User: The target is a Nudix hydrolase domain-containing protein.

Target sequence: MSDSPHQLIADVAQVLLRTNGAALCVRCALDAALAPGQLTVVGGHLEVGEPLDHAARREAMEEVGVLITAEQQEFCGLIHHHDSDGGLDRITAVFVAQSWTGEPYNAEPHKHEGLFWVPMERPSPDCHPYTATIFHMLTHGPSYRAINWPAGGAR

Starting binder: MSEELKAVVELFKAFYKLKEKIKKGAGPEDLEEIKKLRKRFKEFVKEFLDSDDEEILELLKEIVEVQQEVVELYDEQSEKKRRRRR

Computed backbone of the complex, before any changes:
């Protein structure tokens, strides 16, 4: 039994939200290791020495080519995901922006099949469960969600 | 002018020069230049996204816009070439 602190993966999600209530999604490539063919929001892993808020805005530039400043970004909450296959559990920090510079486009065509604006109140059936959880958090709260844990599930 | 601001200015100029070149006719070398400049821009965003220098932040915004104009022009000209080949 290890005396080291419990380890987990830290990720970010950056929601781009239009005034009509639609959020930007990317479709993951069919050969993706995670979420093949499913819709996700912009996001990814931290880089070494990188704070969560910076990572979320950086991922938006890398994936969909828009610039989000700190003034345009708001923190929404955390998702704590259990990995039932014995891997590391995950925390995703969720941020939202309602304005940005540039028009979103598919800046990573080897990873993503395209961009889609999805109404958060009625998410597409091909949204990944994380995406649906993020949308519910943004529309109804609360700011903390646990998903895939044995005693319950995401709402 | 700081060395950081000079580097960002040079990237803006490179995108602007590429835009003017593509207006005169796109070639396959332009796609490679777009990829190169975009990669360099991603690195600048990582470095300067939280900069306190408002001139750098404003110039990053200008680069986003000119970069997108370059890509749009290249794509339009590539569509015209595909149609002519069919």
């Amino acid at each position: 039994m290890s005396d080291s602190p419990h380890q987990l993966i830290a990720d970010v999600a950056q929601v781009l939200l239009r005034t009509n209530g639609a959020a930007l999604c990317v479709r993951c490539a069919l050969d993706a290791a995670l979420a093949p063919g499913q819709l996700t929001v912009v996001g990814g892993h931290l880089e070494v020495g990188e704070p969560l808020d910076h990572a979320a805005r950086r991922e938006a530039m890398e994936e969909v080519g828009v610039l989000i400043t700190a003034e345009q970004q708001e923190f929404c909450g955390l998702i704590h995901h259990h990995d039932s296959d014995g891997g590391l559990d995950r925390i995703t920090a969720v941020f939202v922006a309602q304005s940005w510079t540039g028009e979103p486009y598919n800046a990573e065509p080897h990873k993503h099949e395209g961009l889609f604006w999805v109404p958060m109140e009625r998410p597409s059936p091909d949204c990944h469960p994380y995406t649906a959880t993020i949308f519910h958090m943004l529309t109804h709260g609360p700011s903390y969600r646990a998903i895939n844990w044995p005693a319950g599930g995401a709402r | 002018m700081s060395e950081e601001l000079k580097a960002v200015v040079e990237l803006f100029k490179a995108f602007y020069k590429l835009k003017e070149k593509i207006k005169k006719g796109a070639g396959p070398e332009d796609l490679e230049e777009i990829k190169k400049l975009r990669k360099r821009f991603k690195e600048f965003v990582k470095e300067f996204l939280d900069s306190d220098d408002e001139e750098i932040l404003e110039l990053l915004k200008e680069i986003v816009e000119v970069q997108q104009e370059v890509v749009e022009l290249y794509d339009e000209q590539s569509e015209k070439k595909r149609r002519r080949r069919r």

Model: Every structure and binding outcome here is a computed prediction, not a measurement.

User: After mutating the binder's arginine 38 to histidine and leucine 49 to methionine, how well does it bind?

Model: Probably better than before, so this mutant becomes the baseline. In helix 2, Arg38 hydrogen-bonds to target Tyr105; His38 only grazes that ring, and binder Gln67 bonds to it instead. Flexible Met49, in the following loop, keeps leucine's packing on target His54 and Arg57 and trades Leu67 for Arg58. Either mutation could be responsible.

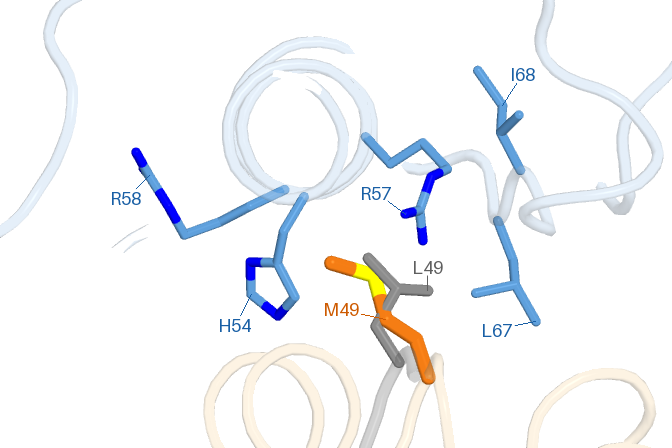
Leucine 49 to methionine near target His54, Arg57 and Arg58, with the old side chain gray, the new orange and target residues blue. Throughout, dashed lines are the polar contacts of just the one model drawn; the text counts only contacts that most of the models share.

User: Would valine 64 to tyrosine likely compromise the binder's hold?

Model: Yes, likely severely. Val64, in helix 3, rests against target Leu67 and Thr101. With tyrosine, no reliable binding arrangement emerges, perhaps because the ring is too large.

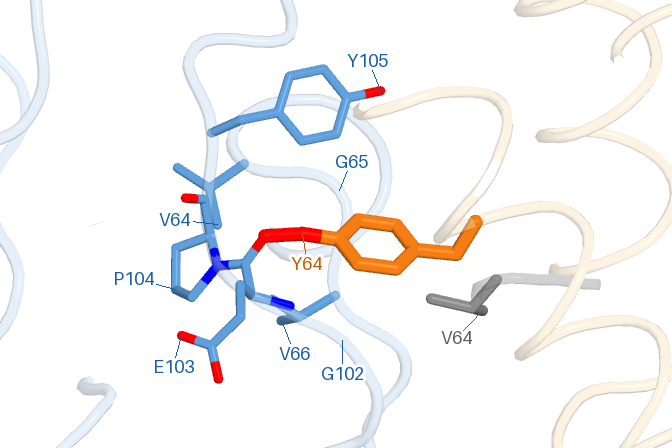
Valine 64 to tyrosine near target Gly65, Gly102 and Tyr105.

User: Could leucine 57 to phenylalanine, with glutamate 65 to valine, cost some grip?

Model: Yes, the predicted grip loosens greatly. In helix 3, Leu57 leans on target Thr69 and Glu65 brushes Thr101. The mutant cannot be placed with confidence, so the cause is unclear.

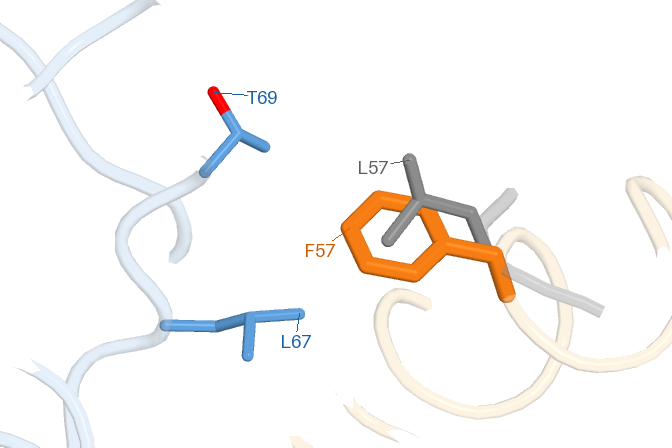
Leucine 57 to phenylalanine near target Leu67 and Thr69.

User: Is binding preserved, improved or reduced following lysine 46 to tyrosine and lysine 61 to tyrosine?

Model: Reduced, in the prediction. Lys46, in helix 2, forms a salt bridge with target Glu47. Tyr46 packs there and bonds to target Val48's backbone, but cannot pair charges. Tyr61, in helix 3, adds target Gly102 to lysine's Thr101 contact. The binder shifts, and its Val64 leaves Thr101.

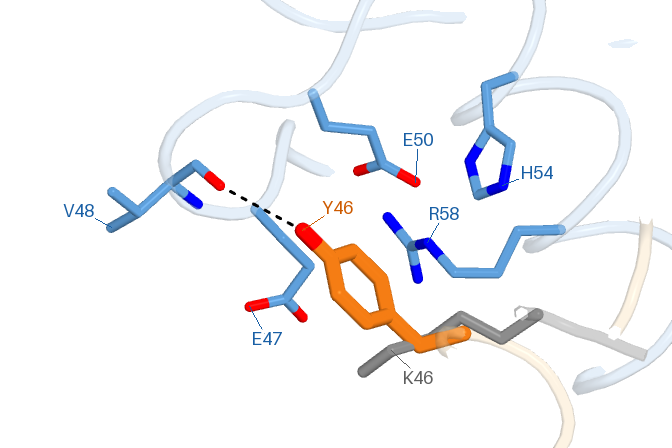
Lysine 46 to tyrosine near target Glu47, Val48 and Arg58.

User: How well does it bind after aspartate 50 to tyrosine and glutamine 67 to tryptophan?

Model: Probably far less well, with no dependable placement. The loop's Asp50 pairs with target Arg57, and Gln67 in helix 3 bonds to target Tyr105. Lost charge or added bulk could be the trouble.

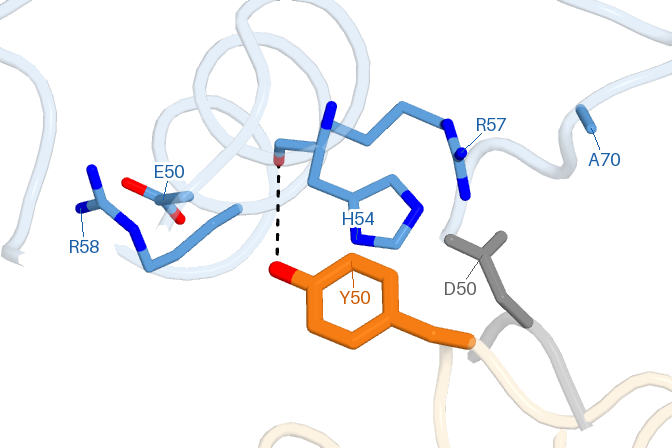
Aspartate 50 to tyrosine near target His54 and Arg57.

User: Would valine 45 to phenylalanine, plus aspartate 50 to glutamine, weaken the hold?

Model: Very likely, and by a lot; the binder's position becomes uncertain. Val45, in helix 2, sits against target Met61, where a ring may not fit, and neutral glutamine cannot form a salt bridge with target Arg57.

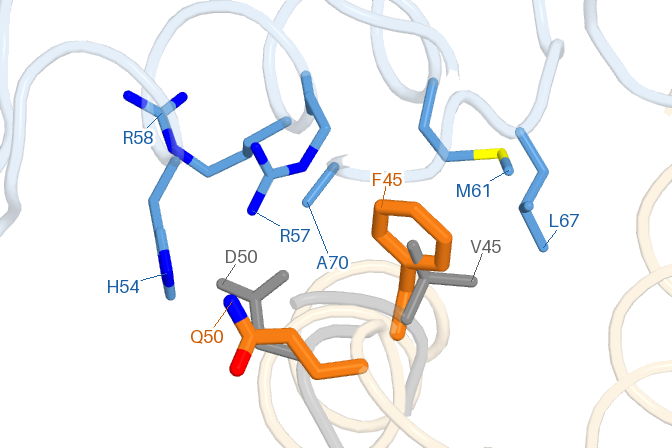
Valine 45 to phenylalanine and aspartate 50 to glutamine near target Arg57 and Met61.

User: Could valine 45 to leucine and leucine 60 to tyrosine loosen the grip?

Model: Yes, the modelled grip loosens sharply. Leu45 reaches beyond target Met61 to Glu62. In helix 3, Leu60 skims target Leu67, while Tyr60 finds no lasting partner. The binder moves, pulling Lys46 off target His54 and Arg58, which suggests little room for bulk at one or both sites.

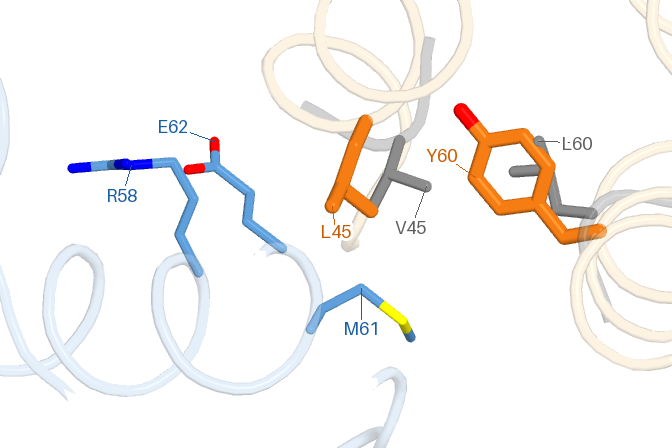
Valine 45 to leucine and leucine 60 to tyrosine near target Met61 and Glu62, with the old binder overlaid on the new pose.

User: What happens to binding following methionine 49 to leucine and glutamine 68 to asparagine?

Model: It is predicted to fall. Leu49 gives up target Arg58. In helix 3, Gln68 bonds to the backbones of target Gly65 and Glu103; shorter Asn68 keeps the Glu103 bond but loses Gly65 and its packing on Tyr105. The mutations' effects cannot be separated.

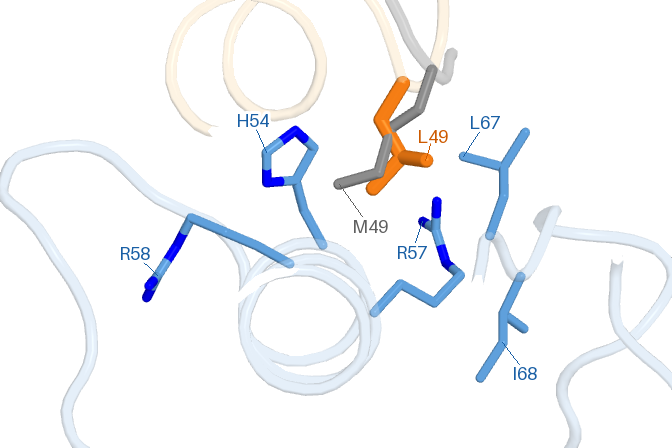
Methionine 49 to leucine near target His54, Arg57 and Arg58.

User: After aspartate 50 to alanine and valine 64 to alanine, how well does it bind?

Model: Probably much less well. Ala50 loses the salt bridge to target Arg57. Ala64 leaves target Leu67 and Thr101, and its backbone bonds to Tyr105 as the binder shifts. Given the tyrosine result, position 64 may need a medium-sized side chain.

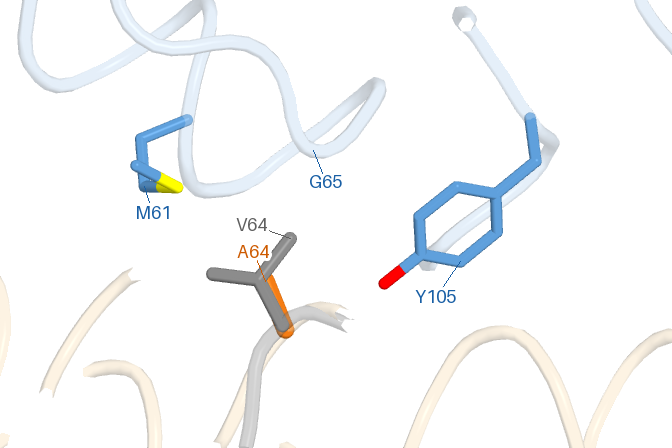
Valine 64 to alanine near target Met61, Gly65 and Tyr105, with the old binder overlaid on the new pose.

User: Would glutamine 68 to serine compromise the hold?

Model: Unlikely; it would probably tighten greatly, making this the baseline. Serine lets go of target Gly65, Gly102 and Tyr105 but keeps the Glu103 backbone bond. Binder His38 now packs against target Met61 and Glu62 and bonds to Glu62's backbone. A side chain smaller even than asparagine may let the helices seat better.

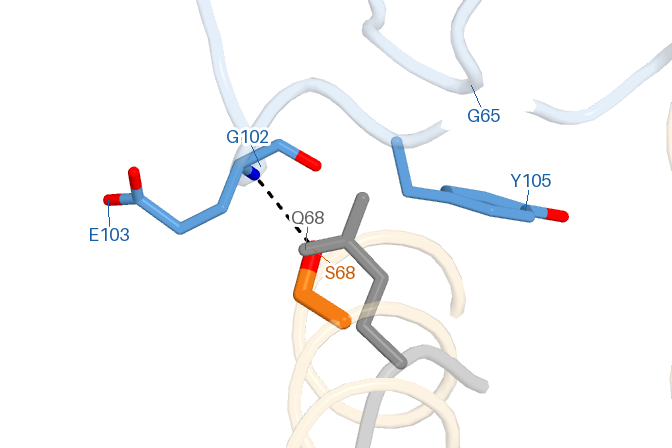
Glutamine 68 to serine near target Gly65, Glu103 and Tyr105.

User: Could glutamine 67 to aspartate, with valine 71 to alanine, cost some grip?

Model: Yes, the computed grip drops steeply. Gln67 now bonds to target Gly65's backbone, whereas Asp67 bonds to Tyr105. Position 71, farther along helix 3, touches Tyr105 as either valine or alanine. Binder His38 loses target Met61 and Glu62.

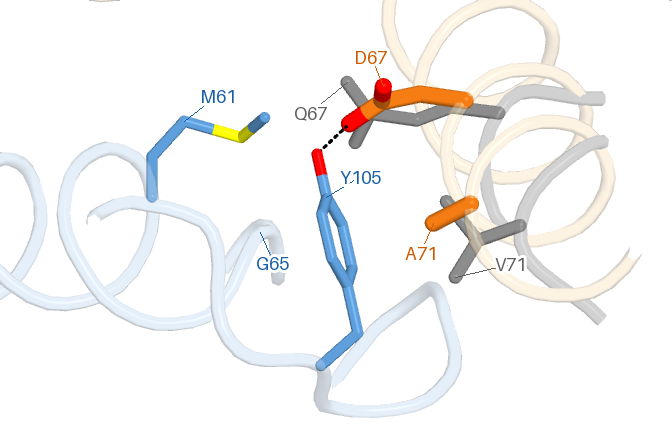
Glutamine 67 to aspartate and valine 71 to alanine near target Gly65 and Tyr105.

User: Is binding preserved, improved or reduced following lysine 19 to phenylalanine and isoleucine 34 to leucine?

Model: Reduced, by prediction. Neither position, in helices 1 and 2 respectively, touches the target consistently before or after. Binder His38 stops packing on target Glu62, so the effect may be indirect.

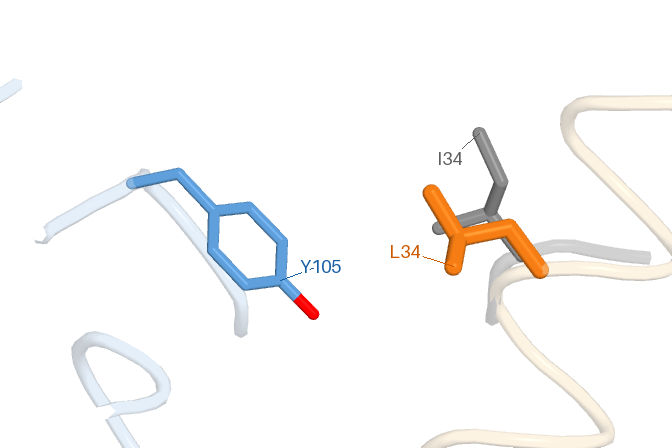
Isoleucine 34 to leucine, shown with target Tyr105.

User: How well does it bind after valine 71 to alanine alone?

Model: Probably far less well. Alanine still meets target Tyr105 but offers less nonpolar surface. Binder His38 loses target Met61 and binder Val64 loses target Leu67, suggesting that Val71 steadies the wider interface.

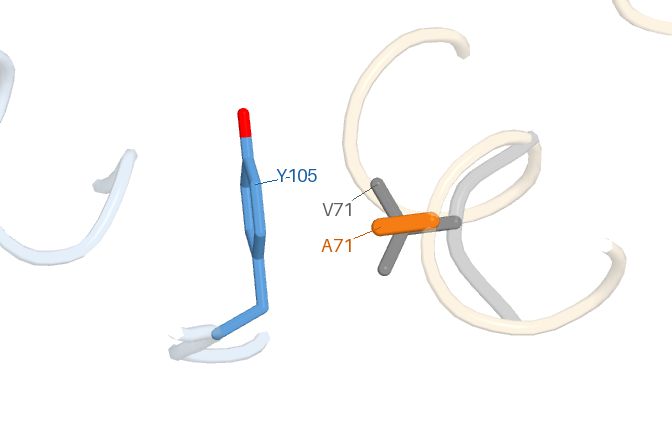
Valine 71 to alanine beside target Tyr105.

User: Would lysine 61 to arginine and valine 71 to threonine compromise the hold?

Model: Yes, likely by a wide margin, though the contacts don't show why. Position 61 still rests on target Thr101, and position 71 on Tyr105. Threonine's hydroxyl may suit that ring poorly, but arginine could also be responsible.

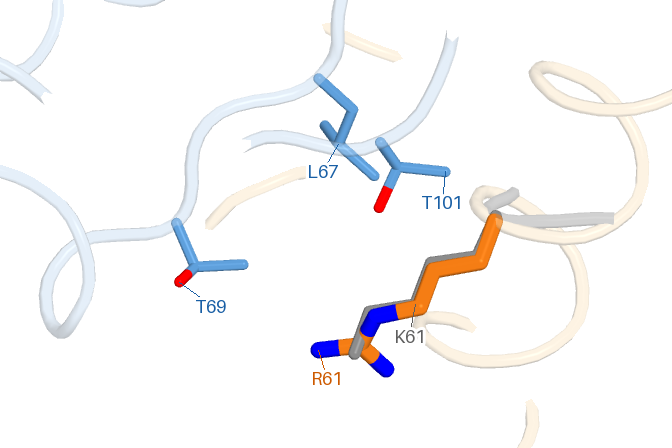
Lysine 61 to arginine near target Leu67, Thr69 and Thr101.

User: Could glutamine 67 to aspartate alone loosen the grip?

Model: Yes, the expected loss is large. Aspartate bonds to target Tyr105, but it is shorter and lacks an amide to donate a hydrogen bond, which may explain losing target Gly65's backbone. Binder His38 again leaves target Met61 and Glu62.

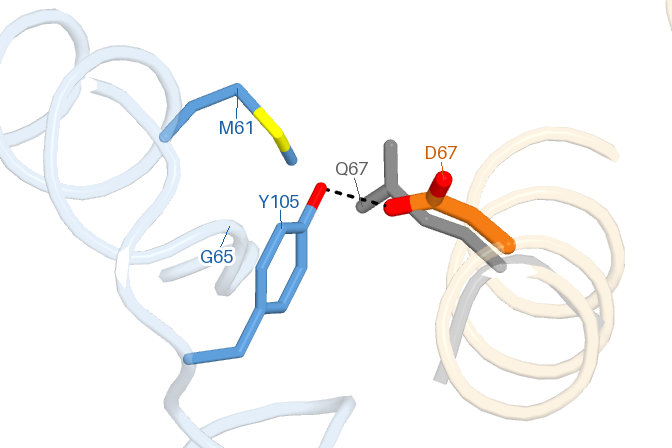
Glutamine 67 to aspartate near target Met61, Gly65 and Tyr105.

User: How does binding fare following valine 8 to leucine and lysine 42 to alanine?

Model: It is predicted to improve, and both mutations are kept. Position 8, in helix 1, has no stable target contact either way. In helix 2, Lys42 packs on target Glu62, while Ala42 only brushes Met61 and Glu62. Binder Glu43 no longer sits near target Glu62, possibly easing repulsion, though neither mutation is tested alone.

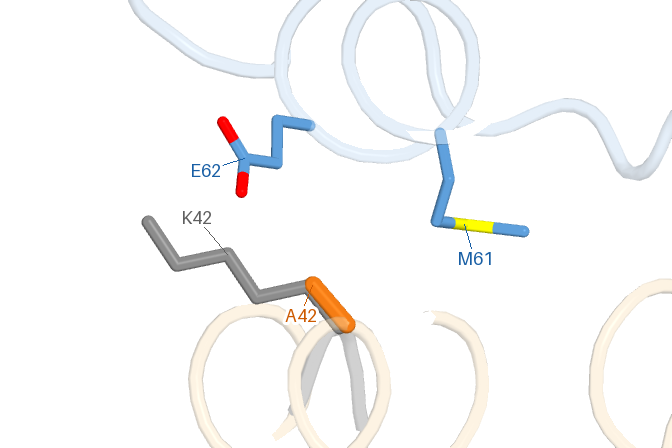
Lysine 42 to alanine near target Met61 and Glu62.

User: Which design comes out best?

Model: This last mutant, carrying Leu8, His38, Ala42, Met49 and Ser68. It has a confidently modelled interface and is predicted to bind far better than the starting design.

Final binder: MSEELKALVELFKAFYKLKEKIKKGAGPEDLEEIKKLHKRFAEFVKEFMDSDDEEILELLKEIVEVQSEVVELYDEQSEKKRRRRR

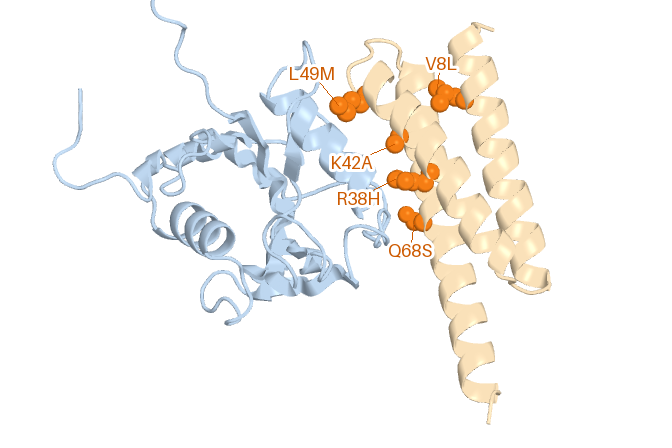
The final complex, with the target pale blue, the binder pale orange and mutated side chains as orange spheres.

User: What does this target want from a binder?

Model: The predictions most clearly favor three helix 3 residues: small, polar Ser68 at target Glu103's backbone, Gln67's amide at target Gly65, and nonpolar Val71 against target Tyr105. Compact Val64 covers target Leu67 and Thr101, with binder Lys61 alongside.

With less certainty, they favor binder His38, Phe41 and Val45 around target Met61, and flexible Met49 across target His54, Arg57 and Arg58. Charges are complementary, with binder Lys46 facing target Glu47 and binder Asp50 facing target Arg57.

Avoid tyrosine at binder position 64, aspartate at 67 and alanine at 71. Enlarging position 45 or removing either salt bridge also looks unfavorable, although those mutations only appear alongside others.